The binder covers a largely hydrophobic stretch of β-sheet, along with neighbouring loops and part of a helix, on a hydrolase from the Acinetobacter calcoaceticus/baumannii complex.

Target sequence: MNLALFDFDGTITHNDTFSLFLKFSLSKKTQILGGIRLAPYIAGYKLGWVTDKTIRTKLCQVGYIGYDAASLICKGQEFVKKVIPSCIRENALERILWHKQQGDQVVVVSASLSVYLESWCKSLDLDVICNQLEIDNGILTGYFIDGDCGYLEKVNRIKINMT

Starting minibinder, 69 residues: MELRVRLVRIIDEDGRVEDEFELEVPEGAPLTIFLERIDDDRPLWSAEYDLGGDDPDEIDLYRDREVRR

Modelled complex:
């Protein structure tokens, strides 16, 4: 049985869709105020003192706390329709389709947000492992669901397709 | 059929764990994993990992190497 693993940003896409989605989904006010609040983290990231995971975590905490979940889901679907098509590397898509034609299971493994990446992957019948934003009572908390770890699990699980 | 769980870790060019996930496979099933890399500056590139039915519980995949086992 065969399994093909693709990263999203930089592999399937030629650009950083996480950053594009932040600009797409957040108001200008939130982007400006968030940029001011996170300036030390952004500077530390550019100097190599702050990791990709840390800066993503901080950006989501500041940007999405209090955001209406249904509105963000809608933004995610809109992003997949309006923005993602121009981001896709044609040869990556061809390689994905070749794997599927061979009967291989394809999984996208990415630090990008599920709110848009799951929709795109579902449209191509791909499995996906990505970052999920926590929703509490219809409102985003700004935190990631750490691999559905409630209290125990920290990693996602993929089942090999047996049919 | 009995399912067995494997921990898969994707190791970046700096030797850090970039991503990890659990993989649920049938016991004793042979598994081939393609770690795909696509780059504007280089042609399509992939590393192929052929795993037997008694593969380890922890599987490390390296992004910066062409590996065929």
């Amino acid at each position: 049985m065969n399994l093909a693993l693709f990263d999203f940003d930089g592999t399937i896409t030629h650009n950083d869709t996480f950053s594009l989605f932040l600009k797409f989904s957040l108001s200008k006010k939130t982007q400006i105020l968030g940029g001011i609040r996170l300036a030390p983290y952004i500077a530390g990231y550019k100097l190599g003192w702050v990791t990709d995971k840390t800066i993503r975590t901080k950006l989501c905490q500041v940007g999405y706390i209090g955001y209406d979940a249904a509105s963000l889901i809608c933004k995610g679907q809109e992003f997949v329709k309006k923005v993602i098509p121009s981001c896709i590397r044609e040869n990556a898509l061809e390689r994905i389709l070749w794997h599927k034609q061979q009967g291989d299971q394809v999984v996208v493994v990415s630090a990008s947000l599920s709110v848009y990446l799951e929709s795109w992957c579902k449209s191509l019948d791909l499995d996906v492992i990505c970052n999920q934003l926590e929703i509490d009572n219809g409102i985003l908390t700004g935190y990631f669901i750490d691999g559905d770890c409630g209290y125990l699990e920290k990693v996602n699980r993929i089942k090999i397709n047996m049919t | 059929m009995e399912l067995r769980v494997r921990l898969v870790r994707i190791i970046d060019e700096d030797g850090r764990v970039e991503d990890e996930f659990e993989l649920e496979v049938p016991e004793g099933a042979p598994l081939t994993i393609f770690l795909e890399r696509i780059d504007d500056d280089r042609p399509l590139w992939s590393a192929e990992y052929d795993l037997g039915g008694d593969d380890p519980d922890e599987i490390d995949l390296y992004r910066d190497r062409e590996v065929r086992r």

The binder's second strand pairs with the target's backbone from Asn156 to Ile160, and its third strand pairs with target Met1 to Leu5. All structures and binding outcomes here are computed, not measured. Each candidate is built on, and compared with, the current lead.

## Candidate 1: Both pairing strands

Does D19H+L23I+F34P sacrifice binding strength? Yes, predicted strength falls sharply, and no reliable complex emerges. Binder Phe34 made backbone hydrogen bonds with target Leu3 and Leu5. Proline lacks the amide hydrogen that such pairing needs, making it a plausible culprit, though it is not tested alone.

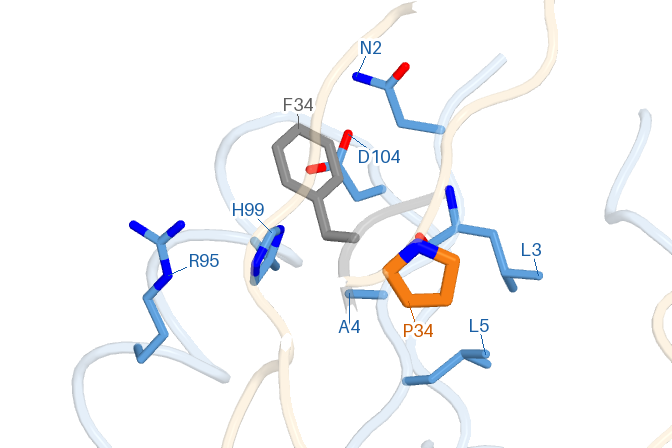
F34P laid onto the earlier pose near target Leu3, Leu5 and His99, with the old side chain gray, the new orange and target residues blue. In every panel, a dashed line is a polar contact in that particular model; some don't hold up in repeat predictions, and the text doesn't count them.

## Candidate 2: Tyrosine at 33

Is I33Y a stronger binder, a weaker one, or no different? Much weaker, by prediction. Binder Ile33 rested against target Leu3 and Leu5, whereas tyrosine finds no lasting contact and the binder sits differently. Its large, polar-tipped ring probably suits this aliphatic patch poorly.

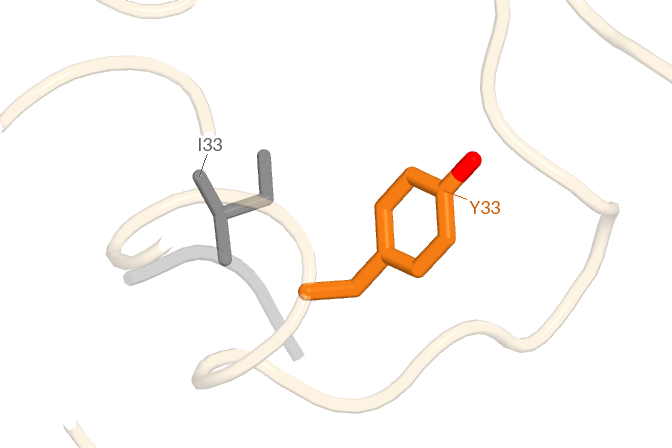
I33Y, with the old binder laid onto the new pose.

## Candidate 3: Glycine at 42

How would R42G change engagement with the target? Predicted engagement stays about level. Binder Arg42 had no stable partner to lose, and glycine only grazes target Asn91.

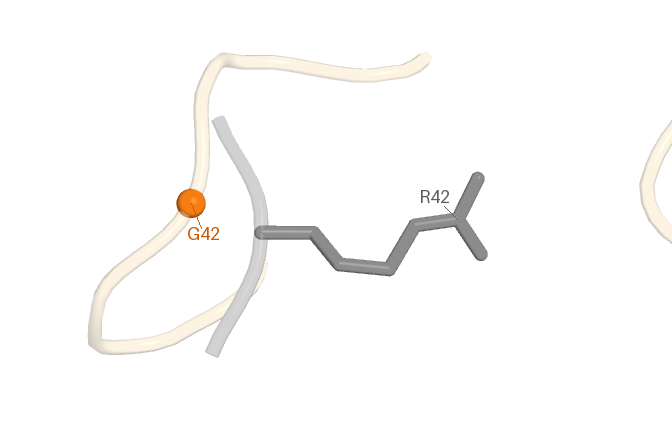
R42G, with no target residue near enough to draw.

## Candidate 4: Positions 1, 30 and 33

Would M1L+P30I+I33W hurt binding? Yes, modelled binding suffers. Binder residue 1 still meets target Met162, but the pose shifts: residue 30 moves its backbone bonding from target Met1 to Asn2 and Leu3, and the tryptophan trades target Leu3 for Asp7. Bulk at 33 may again be responsible, though the substitutions cannot be separated.

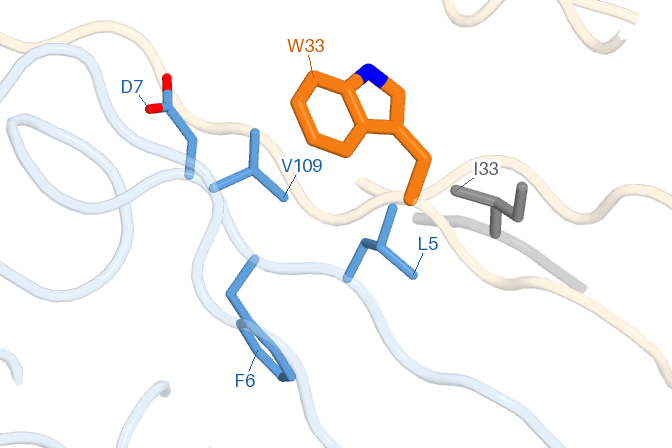
I33W near target Leu5 and Asp7, with the old binder laid onto the new pose.

## Candidate 5: Histidine at 19

Does D19H cost binding strength? No, predicted strength improves, and this becomes the current lead. Binder Asp19 touched only target Val109, while histidine also reaches Ser110 and Ala111. A mostly neutral ring plausibly suits this uncharged patch better than a carboxylate, which prefers water.

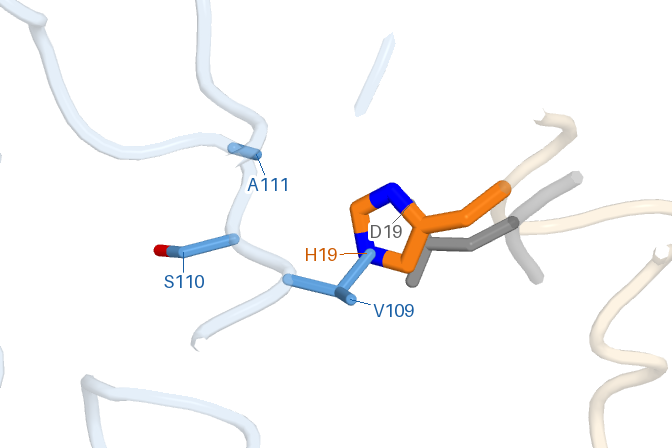
D19H beside target Val109, Ser110 and Ala111.

## Candidate 6: Glycine at 42, with His19

Where does R42G fall now: stronger, weaker or unchanged? Essentially unchanged in the prediction, so it is not kept. Neither arginine nor glycine holds on to the target here.

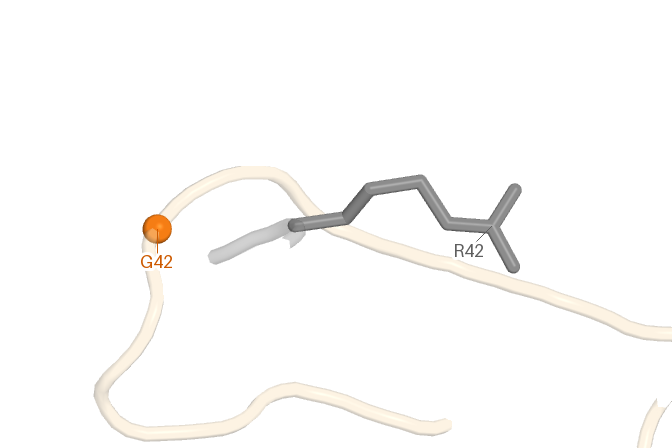
R42G, with the old binder laid onto the new pose.

## Candidate 7: Positions 19, 23 and 30

What would H19P+L23V+P30S do to engagement? It greatly weakens predicted engagement, leaving no dependable pose. Proline removes the binder's His19 ring and may distort the strand, while valine shortens a side chain that met target Leu3, Ile158 and Ile160. Serine may loosen the loop bonded to target Met1. Any of these could contribute.

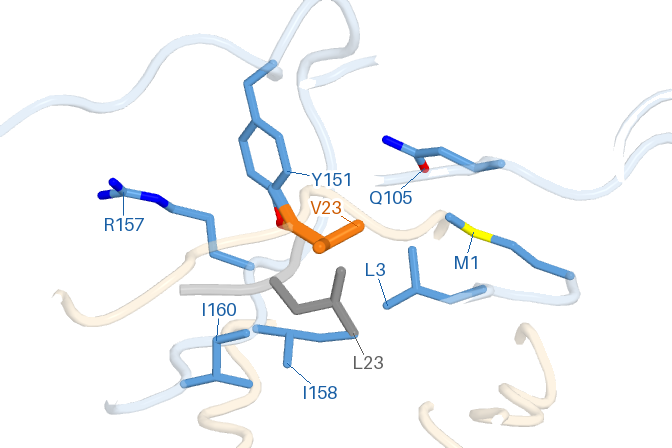
L23V near target Leu3, Ile158 and Ile160.

## Candidate 8: Positions 24, 35 and 38

Should we expect E24L+L35F+I38V to harm binding? No, it is computed to be about neutral. Binder Leu24 gives up the salt bridge to target Arg157 but lies against that residue and keeps its backbone bonds. Binder Phe35 only brushes target Leu5, and the valine retains target Thr11.

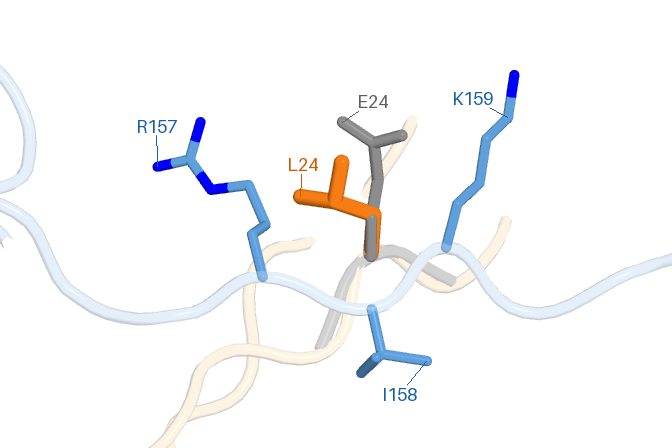
E24L beside target Arg157, Ile158 and Lys159.

## Candidate 9: Alanine at 38

Does I38A give up binding strength? No, predicted strength is preserved, though the current lead stays. Alanine still reaches target Thr11 and Arg89, so isoleucine's extra carbons seem dispensable.

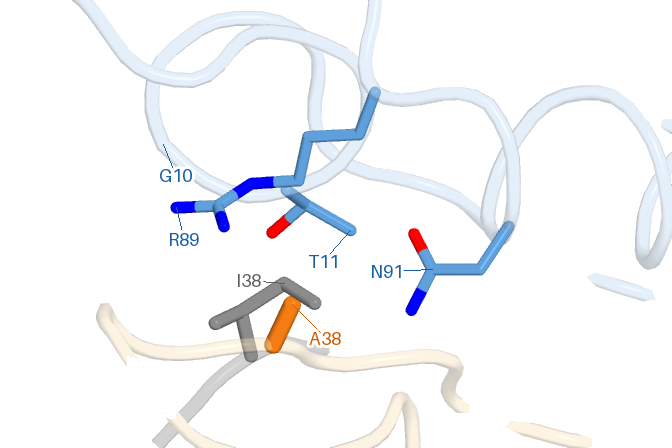
I38A near target Thr11 and Arg89.

## Candidate 10: Positions 3, 38 and 42

Is L3M+I38A+R42G stronger, weaker or the same? It is predicted to be stronger, and all three substitutions join His19 in the current lead. Binder Gly42 now makes a backbone hydrogen bond to target Arg89, and binder Leu44 gains target Asn91. Binder Ala38 touches only lightly, Met3 has no regular partner, and Glu24 loses its salt bridge.

Smaller side chains may let the loop settle differently. However, both loop substitutions were neutral alone and L3M is never isolated, so the credit belongs to the combination.

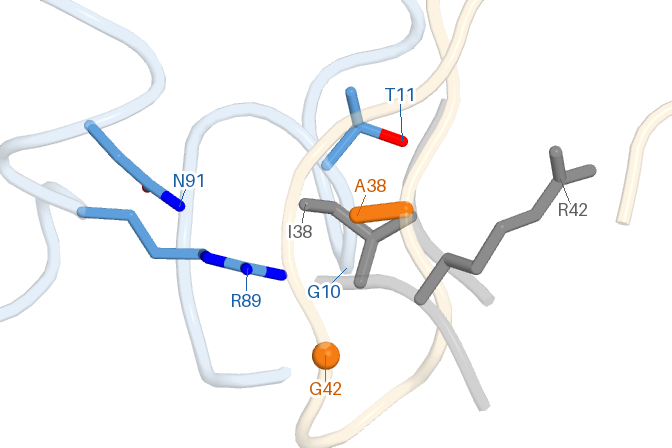
I38A and R42G near target Thr11, Arg89 and Asn91.

## Candidate 11: Positions 1, 33 and 36

How would M1S+I33V+E36N affect engagement? It weakens modelled engagement. Binder Asn36 keeps hydrogen bonds to target Leu5 and His99, but loses glutamate's salt bridge to Arg95. The valine still meets target Leu3 and Leu5, and the serine stays unengaged. The missing charge is a reasonable suspect, although contacts with target Met1 also disappear.

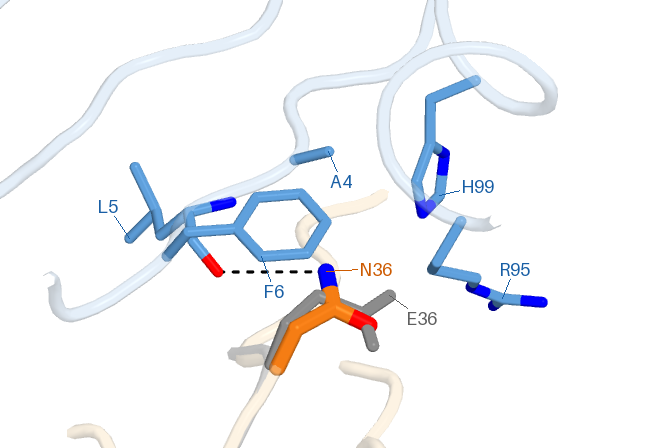
E36N beside target Phe6, Arg95 and His99.

## Candidate 12: Positions 35, 37 and 39

Would binding suffer with L35Y+R37L+D39E? No, the predicted effect is about neutral. Binder Tyr35 sits more firmly on target Leu5, the leucine skims target Asp7 and Thr11, and the glutamate loses aspartate's faint contacts. These positions appear tolerant.

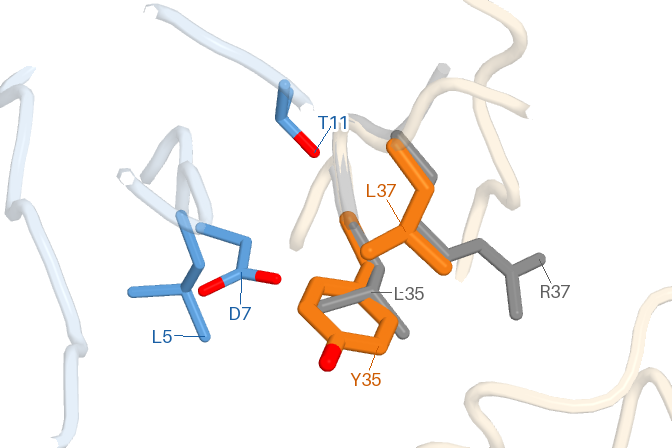
L35Y and R37L near target Leu5, Asp7 and Thr11.

## Candidate 13: Valine at 34

Does F34V sacrifice binding strength? Yes, predicted strength drops. Valine keeps the backbone pairing and the contact with target His99, but no longer reaches Asn2 or Ala4. The broad phenyl ring apparently supplies coverage that strand pairing cannot replace.

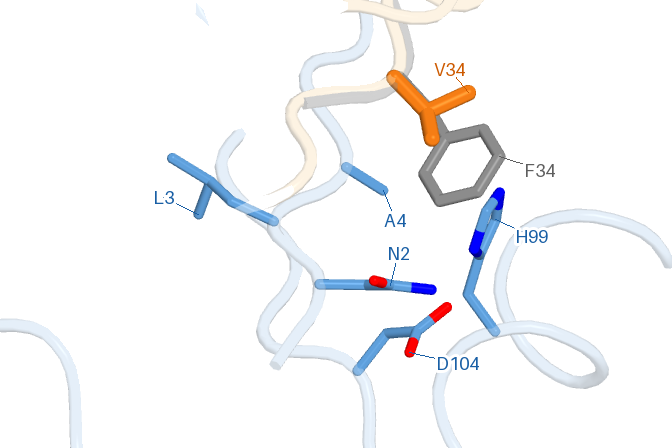
F34V near target Asn2, Ala4 and His99.

## Candidate 14: Positions 23, 25 and 42

Which describes L23T+V25L+G42H: stronger, weaker or unchanged? Far weaker, as modelled. Binder Thr23 hydrogen-bonds to the backbone of target Ile158 but loses Leu3 and Ile160. Binder Leu25 keeps target Ile160, while the histidine lacks glycine's bond to target Arg89. A small polar residue in a hydrophobic cluster is probably costly, though the loop change may share the blame.

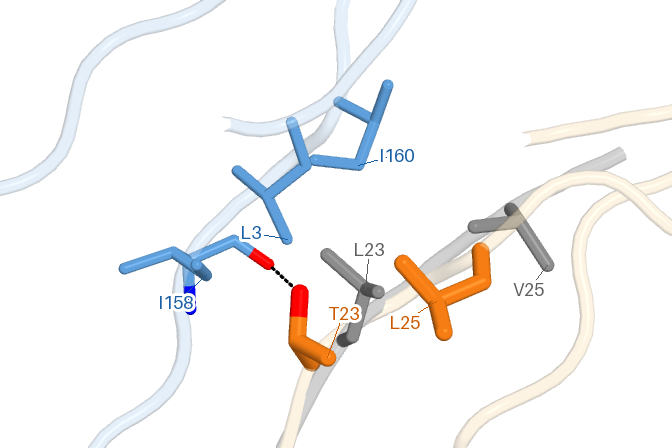
L23T and V25L beside target Leu3, Ile158 and Ile160.

## Candidate 15: Arginine at 48

How does E48R alter engagement? Predicted engagement hardly moves. This position on the binder's fourth strand makes no persistent target contact with either charge.

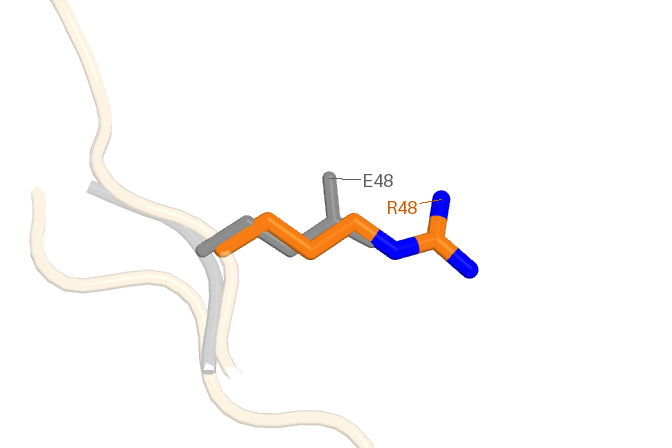
E48R, with no target residue near enough to draw.

## Candidate 16: Positions 24, 42 and 56

Would E24A+G42L+P56D hurt binding? Yes, binding is expected to suffer. Binder Ala24 keeps its backbone bonds but no longer reaches target Arg157, and the leucine forfeits the bond to target Arg89. Binder residue 56 remains off the interface. Either lost contact could matter.

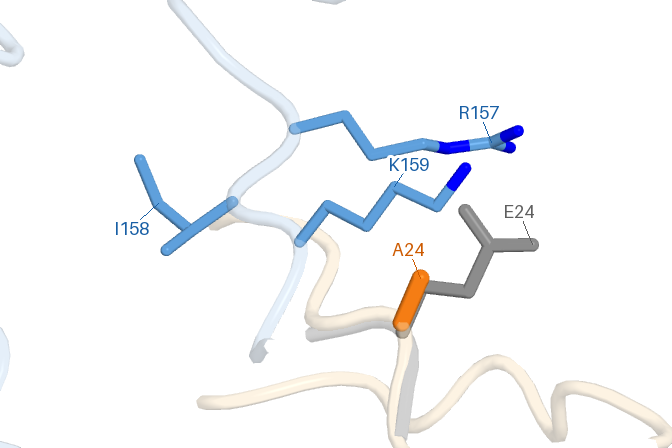
E24A beside target Arg157, Ile158 and Lys159.

## Candidate 17: Tryptophan at 10

Does I10W cost binding strength? Yes, computed strength declines. Tryptophan keeps target Val109 and adds Asp7, but binder Leu23 loses target Ile160 and binder Ala29 loses target Met1. Accommodating the large ring may disturb packing elsewhere.

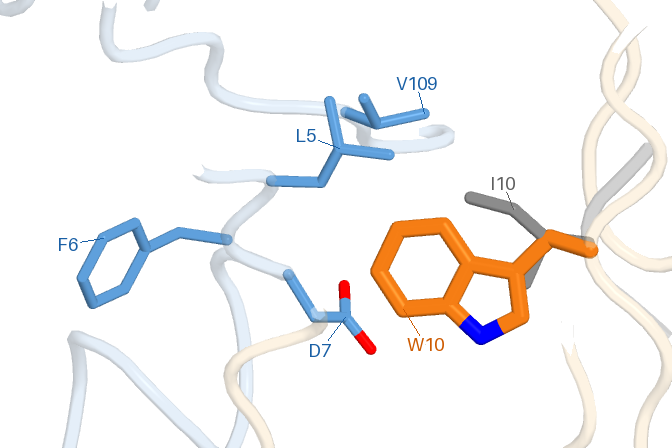
I10W near target Asp7 and Val109.

## Candidate 18: Phenylalanine at 24

Is E24F stronger, weaker or no different? About the same, by prediction. Like glutamate, phenylalanine lies along target Arg157 and Lys159 with the backbone pairing intact, suggesting that reach matters more than charge here.

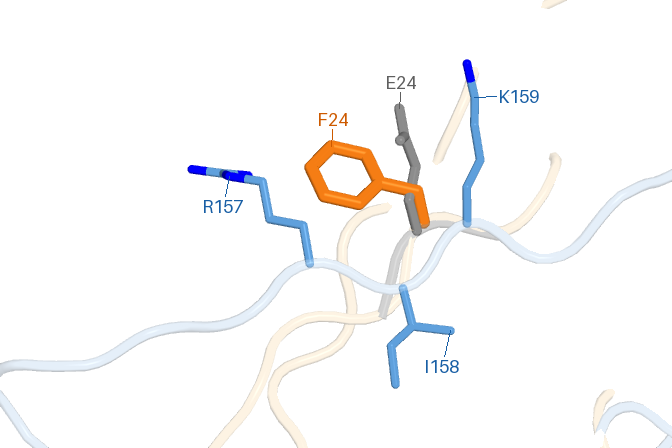
E24F beside target Arg157, Ile158 and Lys159.

## What this target wants

The best design is candidate 10, which carries L3M+D19H+I38A+R42G. It is predicted to bind far better than the starting design, with a confidently modelled interface.

Final sequence: MEMRVRLVRIIDEDGRVEHEFELEVPEGAPLTIFLERADDDGPLWSAEYDLGGDDPDEIDLYRDREVRR

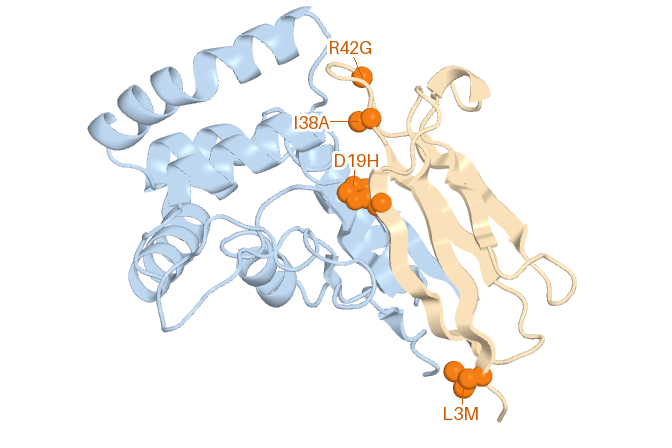
The final complex, with the target pale blue, the binder pale orange and side chains that differ from the start as orange spheres.

The predictions favor two binder strands paired with the target's backbone and carrying well-fitted hydrophobic side chains: leucine at 23 against target Leu3, Ile158 and Ile160, isoleucine at 33 against target Leu3 and Leu5, and phenylalanine at 34 across target Asn2, Ala4 and His99.

Around that core, they favor histidine at 19 and a side chain at 24 long enough to reach target Arg157. Evidence from combined substitutions also supports glutamate at 36, opposite target Arg95, and a small-residue loop with binder Ala38 and Gly42, accompanied by Met3.

They argue against large aromatics at binder positions 10 and 33 and against shrinking 34. Less directly, they discourage proline within the pairing strands and short or polar side chains at 23.